# Minibinder substitutions against a CHC2-type zinc finger

Target, a CHC2-type zinc finger protein (possibly one domain of it): MIENILSRLEKVKGRNGAYTACCPAHTDKSPSLAIRELDDGRILMKCFANCSVQEIMGAIGMEIGDLFPDTNKDLPPVKRKYYATDLLRVIEFEAWVVSVAAYTMAQGLTLSEQDRERMKKAQARIMEAVKYVG

Starting minibinder: SRAEKRVLMLLYEFASAVLAGDIEKIKEIGKKLKEAAKKLPGSKKGRRLRRAAQMLVEAAEKFDQ

Structure prediction before any mutation:
Amino acid sequence: MIENILSRLEKVKGRNGAYTACCPAHTDKSPSLAIRELDDGRILMKCFANCSVQEIMGAIGMEIGDLFPDTNKDLPPVKRKYYATDLLRVIEFEAWVVSVAAYTMAQGLTLSEQDRERMKKAQARIMEAVKYVG
Amino acid sequence: SRAEKRVLMLLYEFASAVLAGDIEKIKEIGKKLKEAAKKLPGSKKGRRLRRAAQMLVEAAEKFDQ
Repeated sequence: MIENILSRLEKVKGRNGAYTACCPAHTDKSPSLAIRELDDGRILMKCFANCSVQEIMGAIGMEIGDLFPDTNKDLPPVKRKYYATDLLRVIEFEAWVVSVAAYTMAQGLTLSEQDRERMKKAQARIMEAVKYVG
Repeated sequence: SRAEKRVLMLLYEFASAVLAGDIEKIKEIGKKLKEAAKKLPGSKKGRRLRRAAQMLVEAAEKFDQ
């Protein structure tokens, strides 16, 4: 999956599941799109110019569902207990989300409502991890 | 461990600072994360938390440019 997405992007750089590329949803010559493949197979994309994931995927001719497994009904319920290793993979993913949001602010841009909502989920998951550490 | 809890709390506080738009707090917490990550153990947990912290430290450093 990640390879299919990367093949449709320009100026792809990176390895080990962490990449940058030119965002296809807006015009610029510099890499402005961060892409990360997570251990659970999810793909995180963040455009530093705040293009939505829907716009990015549409620009490369793919659907947003191609980024995510359907996590609602096919995953364990919300009271699932994480193994320590799985929890820290979640935290690494959430830290990536936070870092992309911070990069957005460093460029002088504001966070979208979608970005803010995702950040609140990231915070909640980080606080849950505190309970399992120690 | 205490070091792991410290790093996780700093990750949480960093996210709060980003949501609040508090640039000075983002930079302050980034410096604290850099120091706190040095105390993480070499375990699998420690390495993952160190990578998480480093991503935020790098993002915070962009505000100093």

All structures and binding outcomes here were computed, and none was measured.

## The two ends of the binder's first helix

The first mutant combined p.Lys5Trp, p.Val18Phe and p.Phe63Leu. In the binder's first helix, Lys5 touched target Val133 and Gly134, and Val18 sat against target Ala101, Ala102, Met105 and Met119. Phe63, in its third helix, covered target Ala102, Met105 and Ala106. The mutant was predicted to bind far more weakly, with no reliable placement on the target. A ring may have been too bulky for the space around Val18.

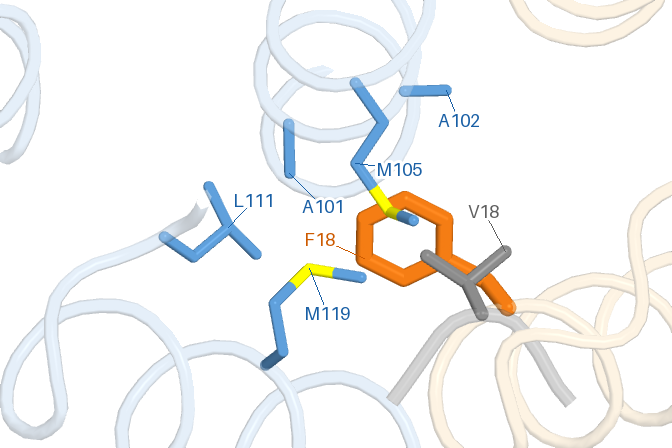
Binder p.Val18Phe near target Ala102, Met105 and Met119, with the old side chain gray, the new one orange and target residues blue. Dashes in these pictures mark polar contacts in a single prediction; the text follows the consensus of the predictions, so the two can differ.

Next came p.Glu4Met, p.Lys5Arg and p.Leu11Met, where the old residues touched target Val133, Val133 and Gly134, and Ile126, respectively. The set was expected to enhance affinity and became the working design. Met4 reached target Leu88, Arg5 hydrogen-bonded to the target Val130 backbone, and Met11 spanned target Ala95 and Ile126. Flexible, nonpolar methionines plausibly suited this greasy surface.

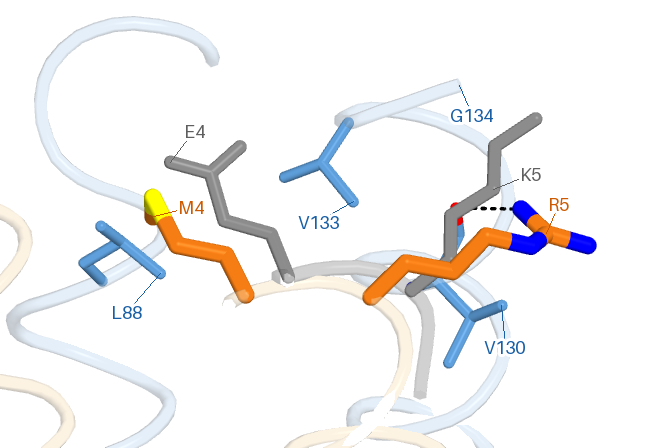
Binder p.Lys5Arg and p.Glu4Met near target Leu88, Val130 and Val133.

The substitutions p.Ala15Lys, p.Val18Met and p.Ala59Phe enlarged Val18 and two alanines: Ala15, against target Val98 and Gln123, and third-helix Ala59, against target Ser99 and Tyr103. A large predicted loss followed, so the working design stood. No dependable complex emerged, perhaps because larger side chains held the helices apart.

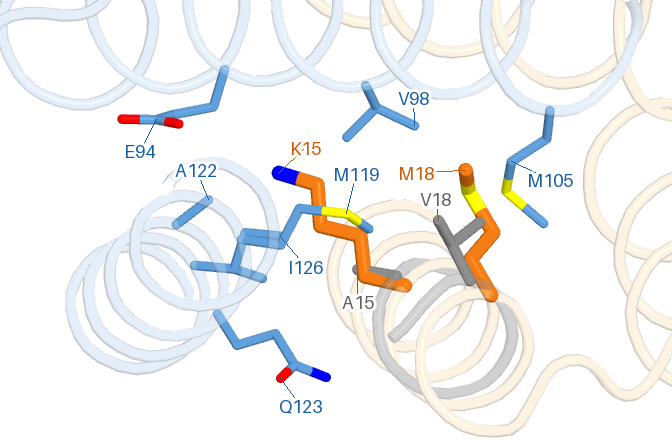
Binder p.Val18Met and p.Ala15Lys near target Val98, Met119 and Gln123.

Another mutant carried p.Leu8Met, p.Leu19Thr and p.Lys62Gln. Leu8 nestled among target Ile91, Ala129, Val130 and Val133, Leu19 met target Arg116 and Met119, and Lys62 lay on target Tyr103. Predicted affinity was essentially unchanged, and nothing was kept. Met8 retained only target Val133, while Thr19 touched target Lys120 and hydrogen-bonded to Gln123, possibly compensating.

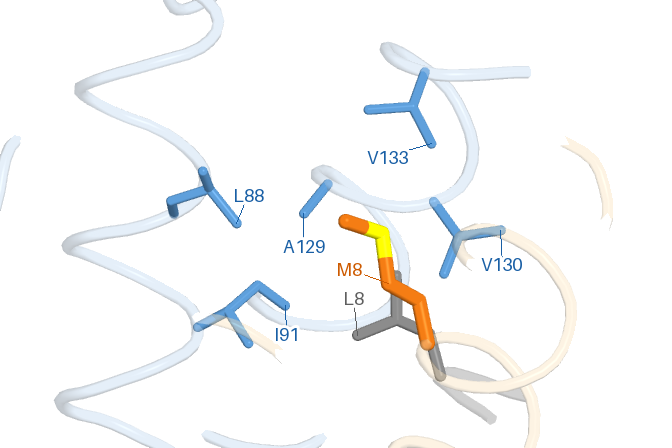
Binder p.Leu8Met near target Ile91, Ala129, Val130 and Val133.

The combination p.Ala15Lys, p.Val18Glu and p.Phe63Leu revisited the residues facing target Val98, Ala102 and Met105. It was predicted to destabilize the complex severely and was dropped. The binder found no convincing position; burying charges against mostly nonpolar residues was a likely cost.

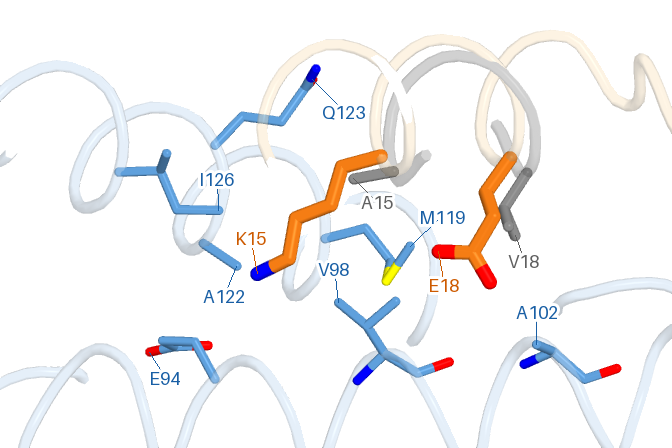
Binder p.Val18Glu and p.Ala15Lys near target Val98, Ala102 and Met119.

## Around target Gln123 and Met105

With p.Tyr12Gly, p.Ser16Thr and p.Leu19Ile, the binder changed Tyr12, which lay on target Gln123 and Met127, Ser16, which hydrogen-bonded to that glutamine, and Leu19 beside target Arg116 and Met119. Binding was predicted to stay level, leaving the working design in place. Gly12 and Thr16 only grazed the target, while Ile19 kept the backbone hydrogen bond to target Arg116. The tyrosine ring appeared dispensable, though a new backbone bond between binder Ser1 and target Gly134 may have offset its removal.

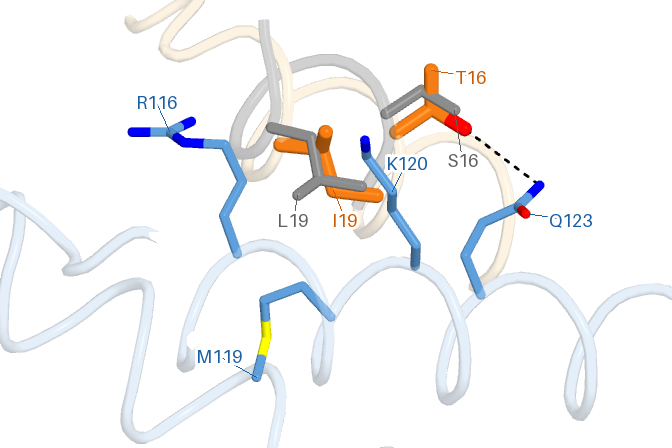
Binder p.Leu19Ile and p.Ser16Thr near target Arg116, Met119 and Gln123.

Then p.Arg5Lys, p.Met11Ile and p.Phe63Leu altered the contacts with target Val130, with Ala95 and Ile126, and with Ala102, Met105 and Ala106, respectively. This mutant was expected to be a weaker binder and was set aside. Lys5 lacked arginine's hydrogen bond, Ile11 missed target Ala95, and Leu63 reached only target Ala106, so reduced coverage was a plausible cause. The complex still formed, suggesting that Leu63 alone did not explain the earlier loss of placement.

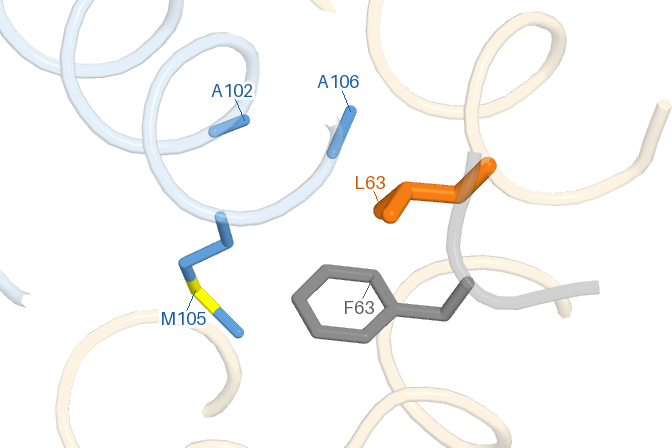
Binder p.Phe63Leu near target Ala102, Met105 and Ala106.

## The third helix and its first-helix neighbours

The following mutant had p.Met9Phe, p.Arg48Tyr and p.Glu58Met. Met9 touched target Met127 and Val130, Arg48 touched target Leu88 and Arg89 and formed a salt bridge with Glu92, and Glu58 skimmed target Tyr103. Predicted affinity hardly moved, and the set was not adopted. Phe9 kept the same partners. Tyr48 lost the salt bridge but added target Thr85, perhaps an even trade.

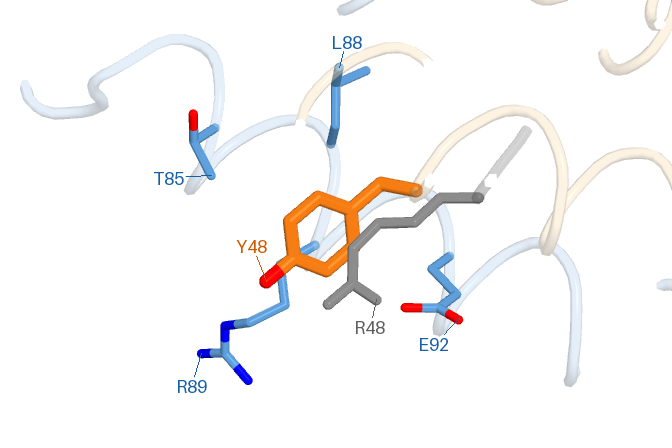
Binder p.Arg48Tyr near target Thr85, Leu88, Arg89 and Glu92.

In p.Leu19Ala, p.Met55Glu and p.Ala59Leu, the outgoing residues touched target Arg116 and Met119, Trp96, and Ser99 and Tyr103, respectively. The trio was expected to reduce affinity sharply and was discarded. Ala19 kept only its backbone hydrogen bond, and Glu55 scarcely reached target Trp96. Leu59 added target Ala102, but the lost nonpolar packing, or crowding at 59, probably mattered more.

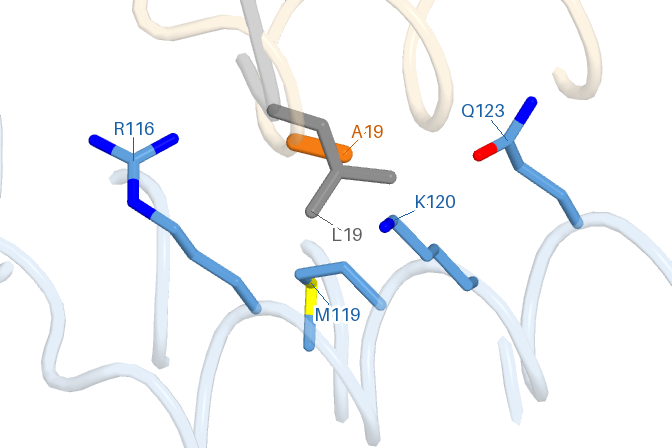
Binder p.Leu19Ala near target Arg116, Met119 and Lys120.

Three alanines grew in p.Ala15His, p.Ala52Phe and p.Ala59Val. Ala15 faced target Val98 and Gln123, Ala52 lay just off target Ile91, Glu92 and Ala95, and Ala59 met target Ser99 and Tyr103. The predicted loss was large, and none was retained. No trustworthy arrangement was found, again consistent with too little room between the helices.

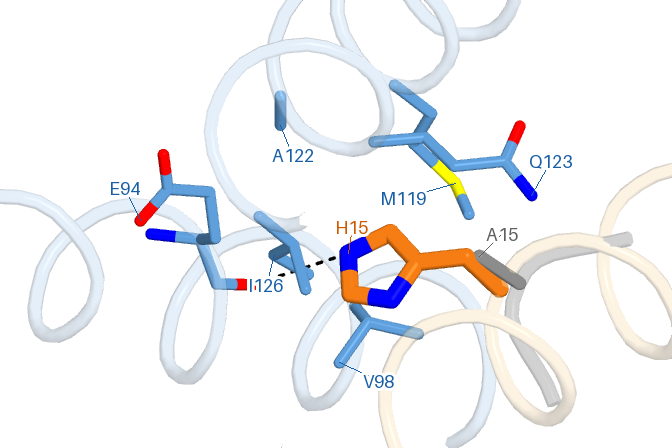
Binder p.Ala15His near target Val98, Ala122 and Gln123.

The set p.Leu8Ile, p.Ser16Lys and p.Leu56Met changed Leu8 in its nonpolar pocket, Ser16 at target Gln123, and Leu56 against target Ala95, Val98 and Ser99. It was predicted to bind about as tightly as the working design, which stayed. Ile8 lost only target Ala129, Lys16 gave up the hydrogen bond, and Met56 still covered target Ala95 and Val98. Similar hydrophobic residues seemed interchangeable at 8 and 56.

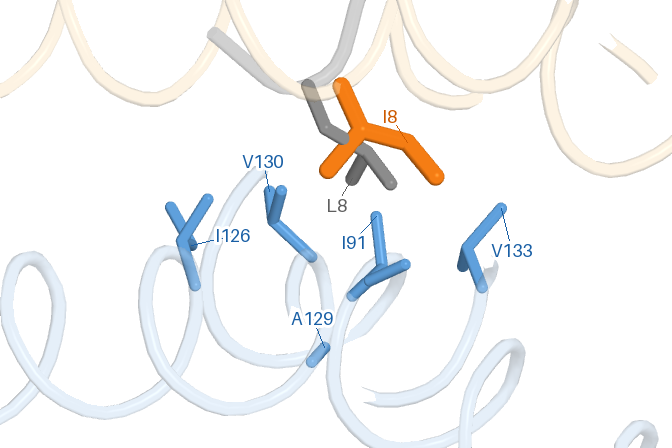
Binder p.Leu8Ile near target Ile91, Val130 and Val133.

Next, p.Leu8Ser, p.Met11Gln and p.Glu58Val replaced the leucine near target Ile91 and Val133, the methionine on target Ala95 and Ile126, and the glutamate near target Tyr103. They were predicted to destabilize the complex and were rejected. Ser8 touched only target Val130, Gln11 made only faint contact, and Val58 had no lasting partner. Polar side chains probably left this hydrophobic patch poorly filled.

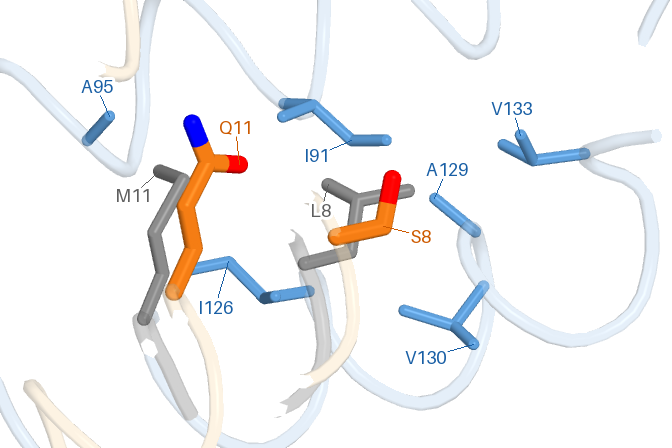
Binder p.Leu8Ser and p.Met11Gln near target Ile91, Ala95 and Ile126.

## Contacts near target Val130, Tyr103 and Met119

A further mutant joined p.Arg5Ser, p.Leu49Val and p.Lys62Ile. Arg5 bonded to the target Val130 backbone, Leu49 brushed target Ile91, and Lys62 rested on target Tyr103. No appreciable change in affinity was predicted, so none carried forward. Ile62 kept that contact while Ser5 and Val49 hardly engaged, suggesting that the arginine's hydrogen bond was not essential.

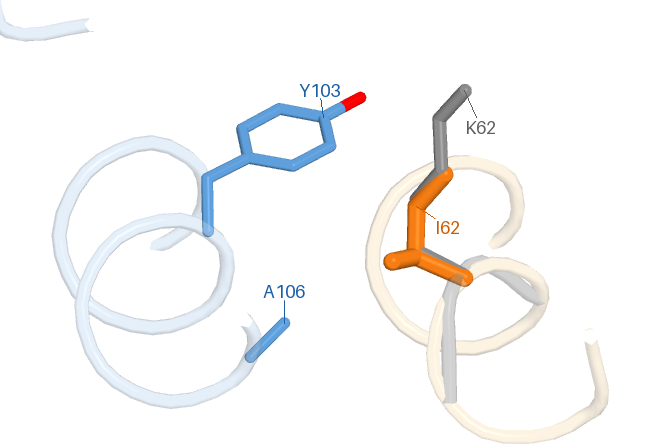
Binder p.Lys62Ile near target Tyr103 and Ala106, with the old binder overlaid on the new pose.

The substitutions p.Phe14Tyr, p.Ser16Thr and p.Glu58Asn involved Phe14 on target Val98 and Ala102, Ser16 bonded to target Gln123, and Glu58 near target Tyr103. A predicted gain made this the new working design. All three kept their partners, so their own contacts did not explain it. A subtle repositioning may have helped: binder Leu19 traded packing on target Arg116 for Lys120 and Gln123, and second-helix Ile26 reached target Met105.

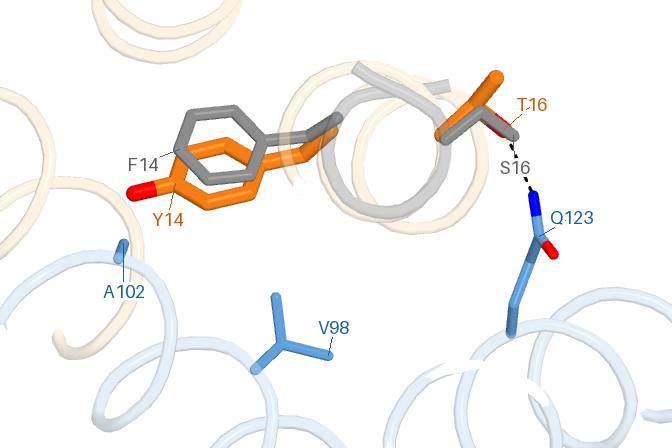
Binder p.Phe14Tyr and p.Ser16Thr near target Val98, Ala102 and Gln123.

On that background came p.Arg5Gln, p.Tyr12Arg and p.Leu19Phe. Arg5 contacted target Val130 and Gly134, Tyr12 target Gln123 and Met127, and Leu19 target Arg116, Met119, Lys120 and Gln123. The mutant was predicted to bind more weakly and was not kept. Gln5 bonded to the target Gly134 backbone, Arg12 retained only target Met127, and Phe19 lost the bond to target Arg116. Binder Met4, Leu8 and Met9 also shed contacts, as though the helix had shifted.

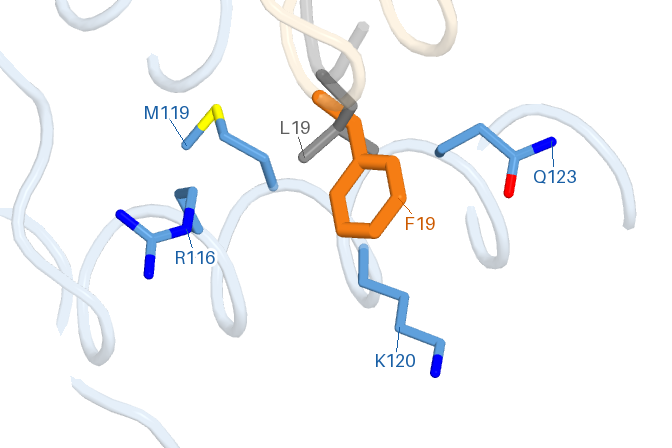
Binder p.Leu19Phe near target Arg116, Met119 and Lys120.

In p.Ala3Pro, p.Val57Ile and p.Lys62Ala, only Lys62 had a steady partner, target Tyr103. The set was predicted to stabilize the complex and became the working design. Ala62 still touched that tyrosine, while Pro3 and Ile57 stayed off the interface. The contacts offered no explanation; an effect on the binder's own fold was possible.

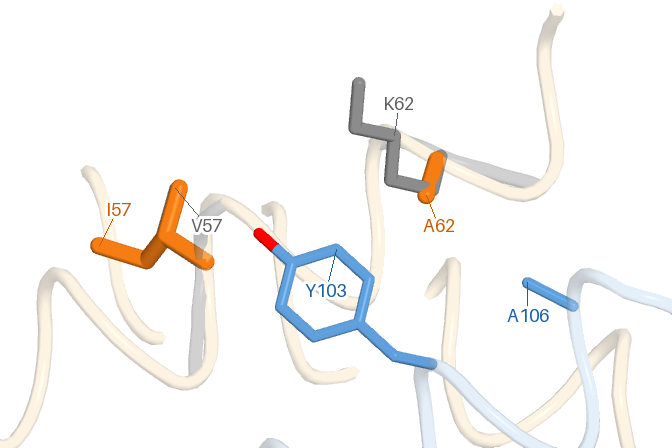
Binder p.Lys62Ala and p.Val57Ile, with target Tyr103 and Ala106.

Then p.Arg5Lys, p.Tyr12Asp and p.Leu19Tyr changed the residues on target Val130 and Gly134, on Gln123 and Met127, and around Met119, respectively. They were expected to reduce affinity greatly and were dropped. Asp12 and Tyr19 formed hydrogen bonds to target Gln123 and Lys120, but Lys5 lost target Gly134, binder Thr16 lost its hydrogen bond, and Met4 left target Leu88. The new bonds may not have repaid the cost of burying a charge or fitting a ring.

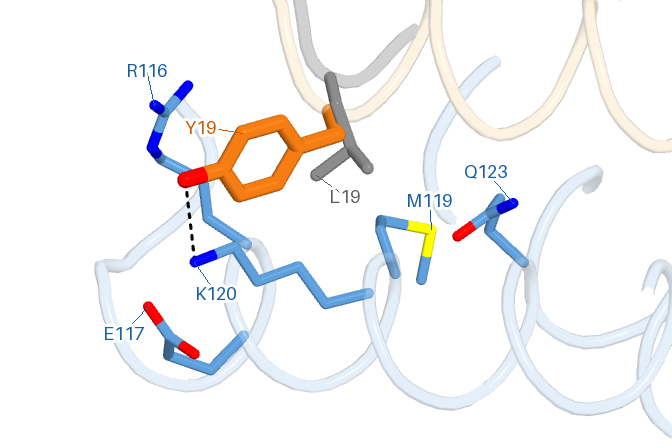
Binder p.Leu19Tyr near target Arg116, Met119 and Lys120.

Another mutant combined p.Tyr12Leu, p.Ile23Gln and p.Arg48Leu. Tyr12 lay on target Gln123 and Met127, second-helix Ile23 skimmed target Met105, and Arg48 met target Leu88 and Glu92. Predicted affinity was about the same, and the working design remained. Leu12 added target Ile126, Gln23 stayed peripheral, and Leu48 touched target Asp39 and Leu88. The salt bridge again appeared replaceable.

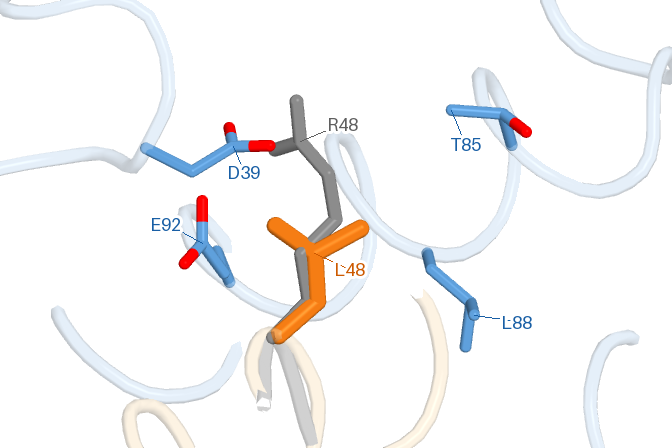
Binder p.Arg48Leu near target Asp39, Leu88 and Glu92, with the old binder overlaid on the new pose.

## The interface as a whole

The best design carried p.Ala3Pro, p.Glu4Met, p.Lys5Arg, p.Leu11Met, p.Phe14Tyr, p.Ser16Thr, p.Val57Ile, p.Glu58Asn and p.Lys62Ala. It was predicted to bind far more tightly than the start, with a confidently modelled interface.

Its sequence: SRPMRRVLMLMYEYATAVLAGDIEKIKEIGKKLKEAAKKLPGSKKGRRLRRAAQMLINAAEAFDQ

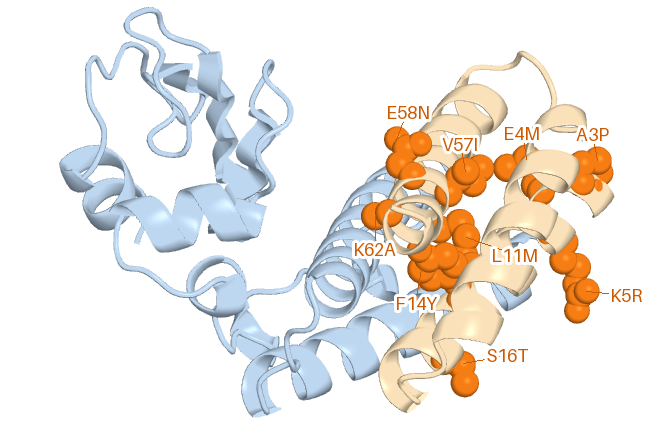
The final complex, with the target pale blue, the binder pale orange and side chains that differ from the start as orange spheres.

Because substitutions came in groups, single-position preferences were inferences. The predictions favored a largely nonpolar face on the binder's first and third helices. That meant Met4 on target Leu88, aliphatic residues at 8 and 11 against target Ile91, Ala95, Ile126 and Val130, and aromatics at 14 and 63 around target Ala102. Met55 and Leu56 covered target Ala95 to Ser99, and a medium, branched residue suited position 19 beside target Met119. Positions 9, 48 and 62 were more forgiving, as was 12 with uncharged residues.

The predictions also favored keeping Ala15, Val18 and Ala59 small, since every mutant that enlarged one came with a large predicted loss. Other things to avoid were polar residues at 8, 11 and 55, charges at 12, and alanine or an aromatic ring at 19.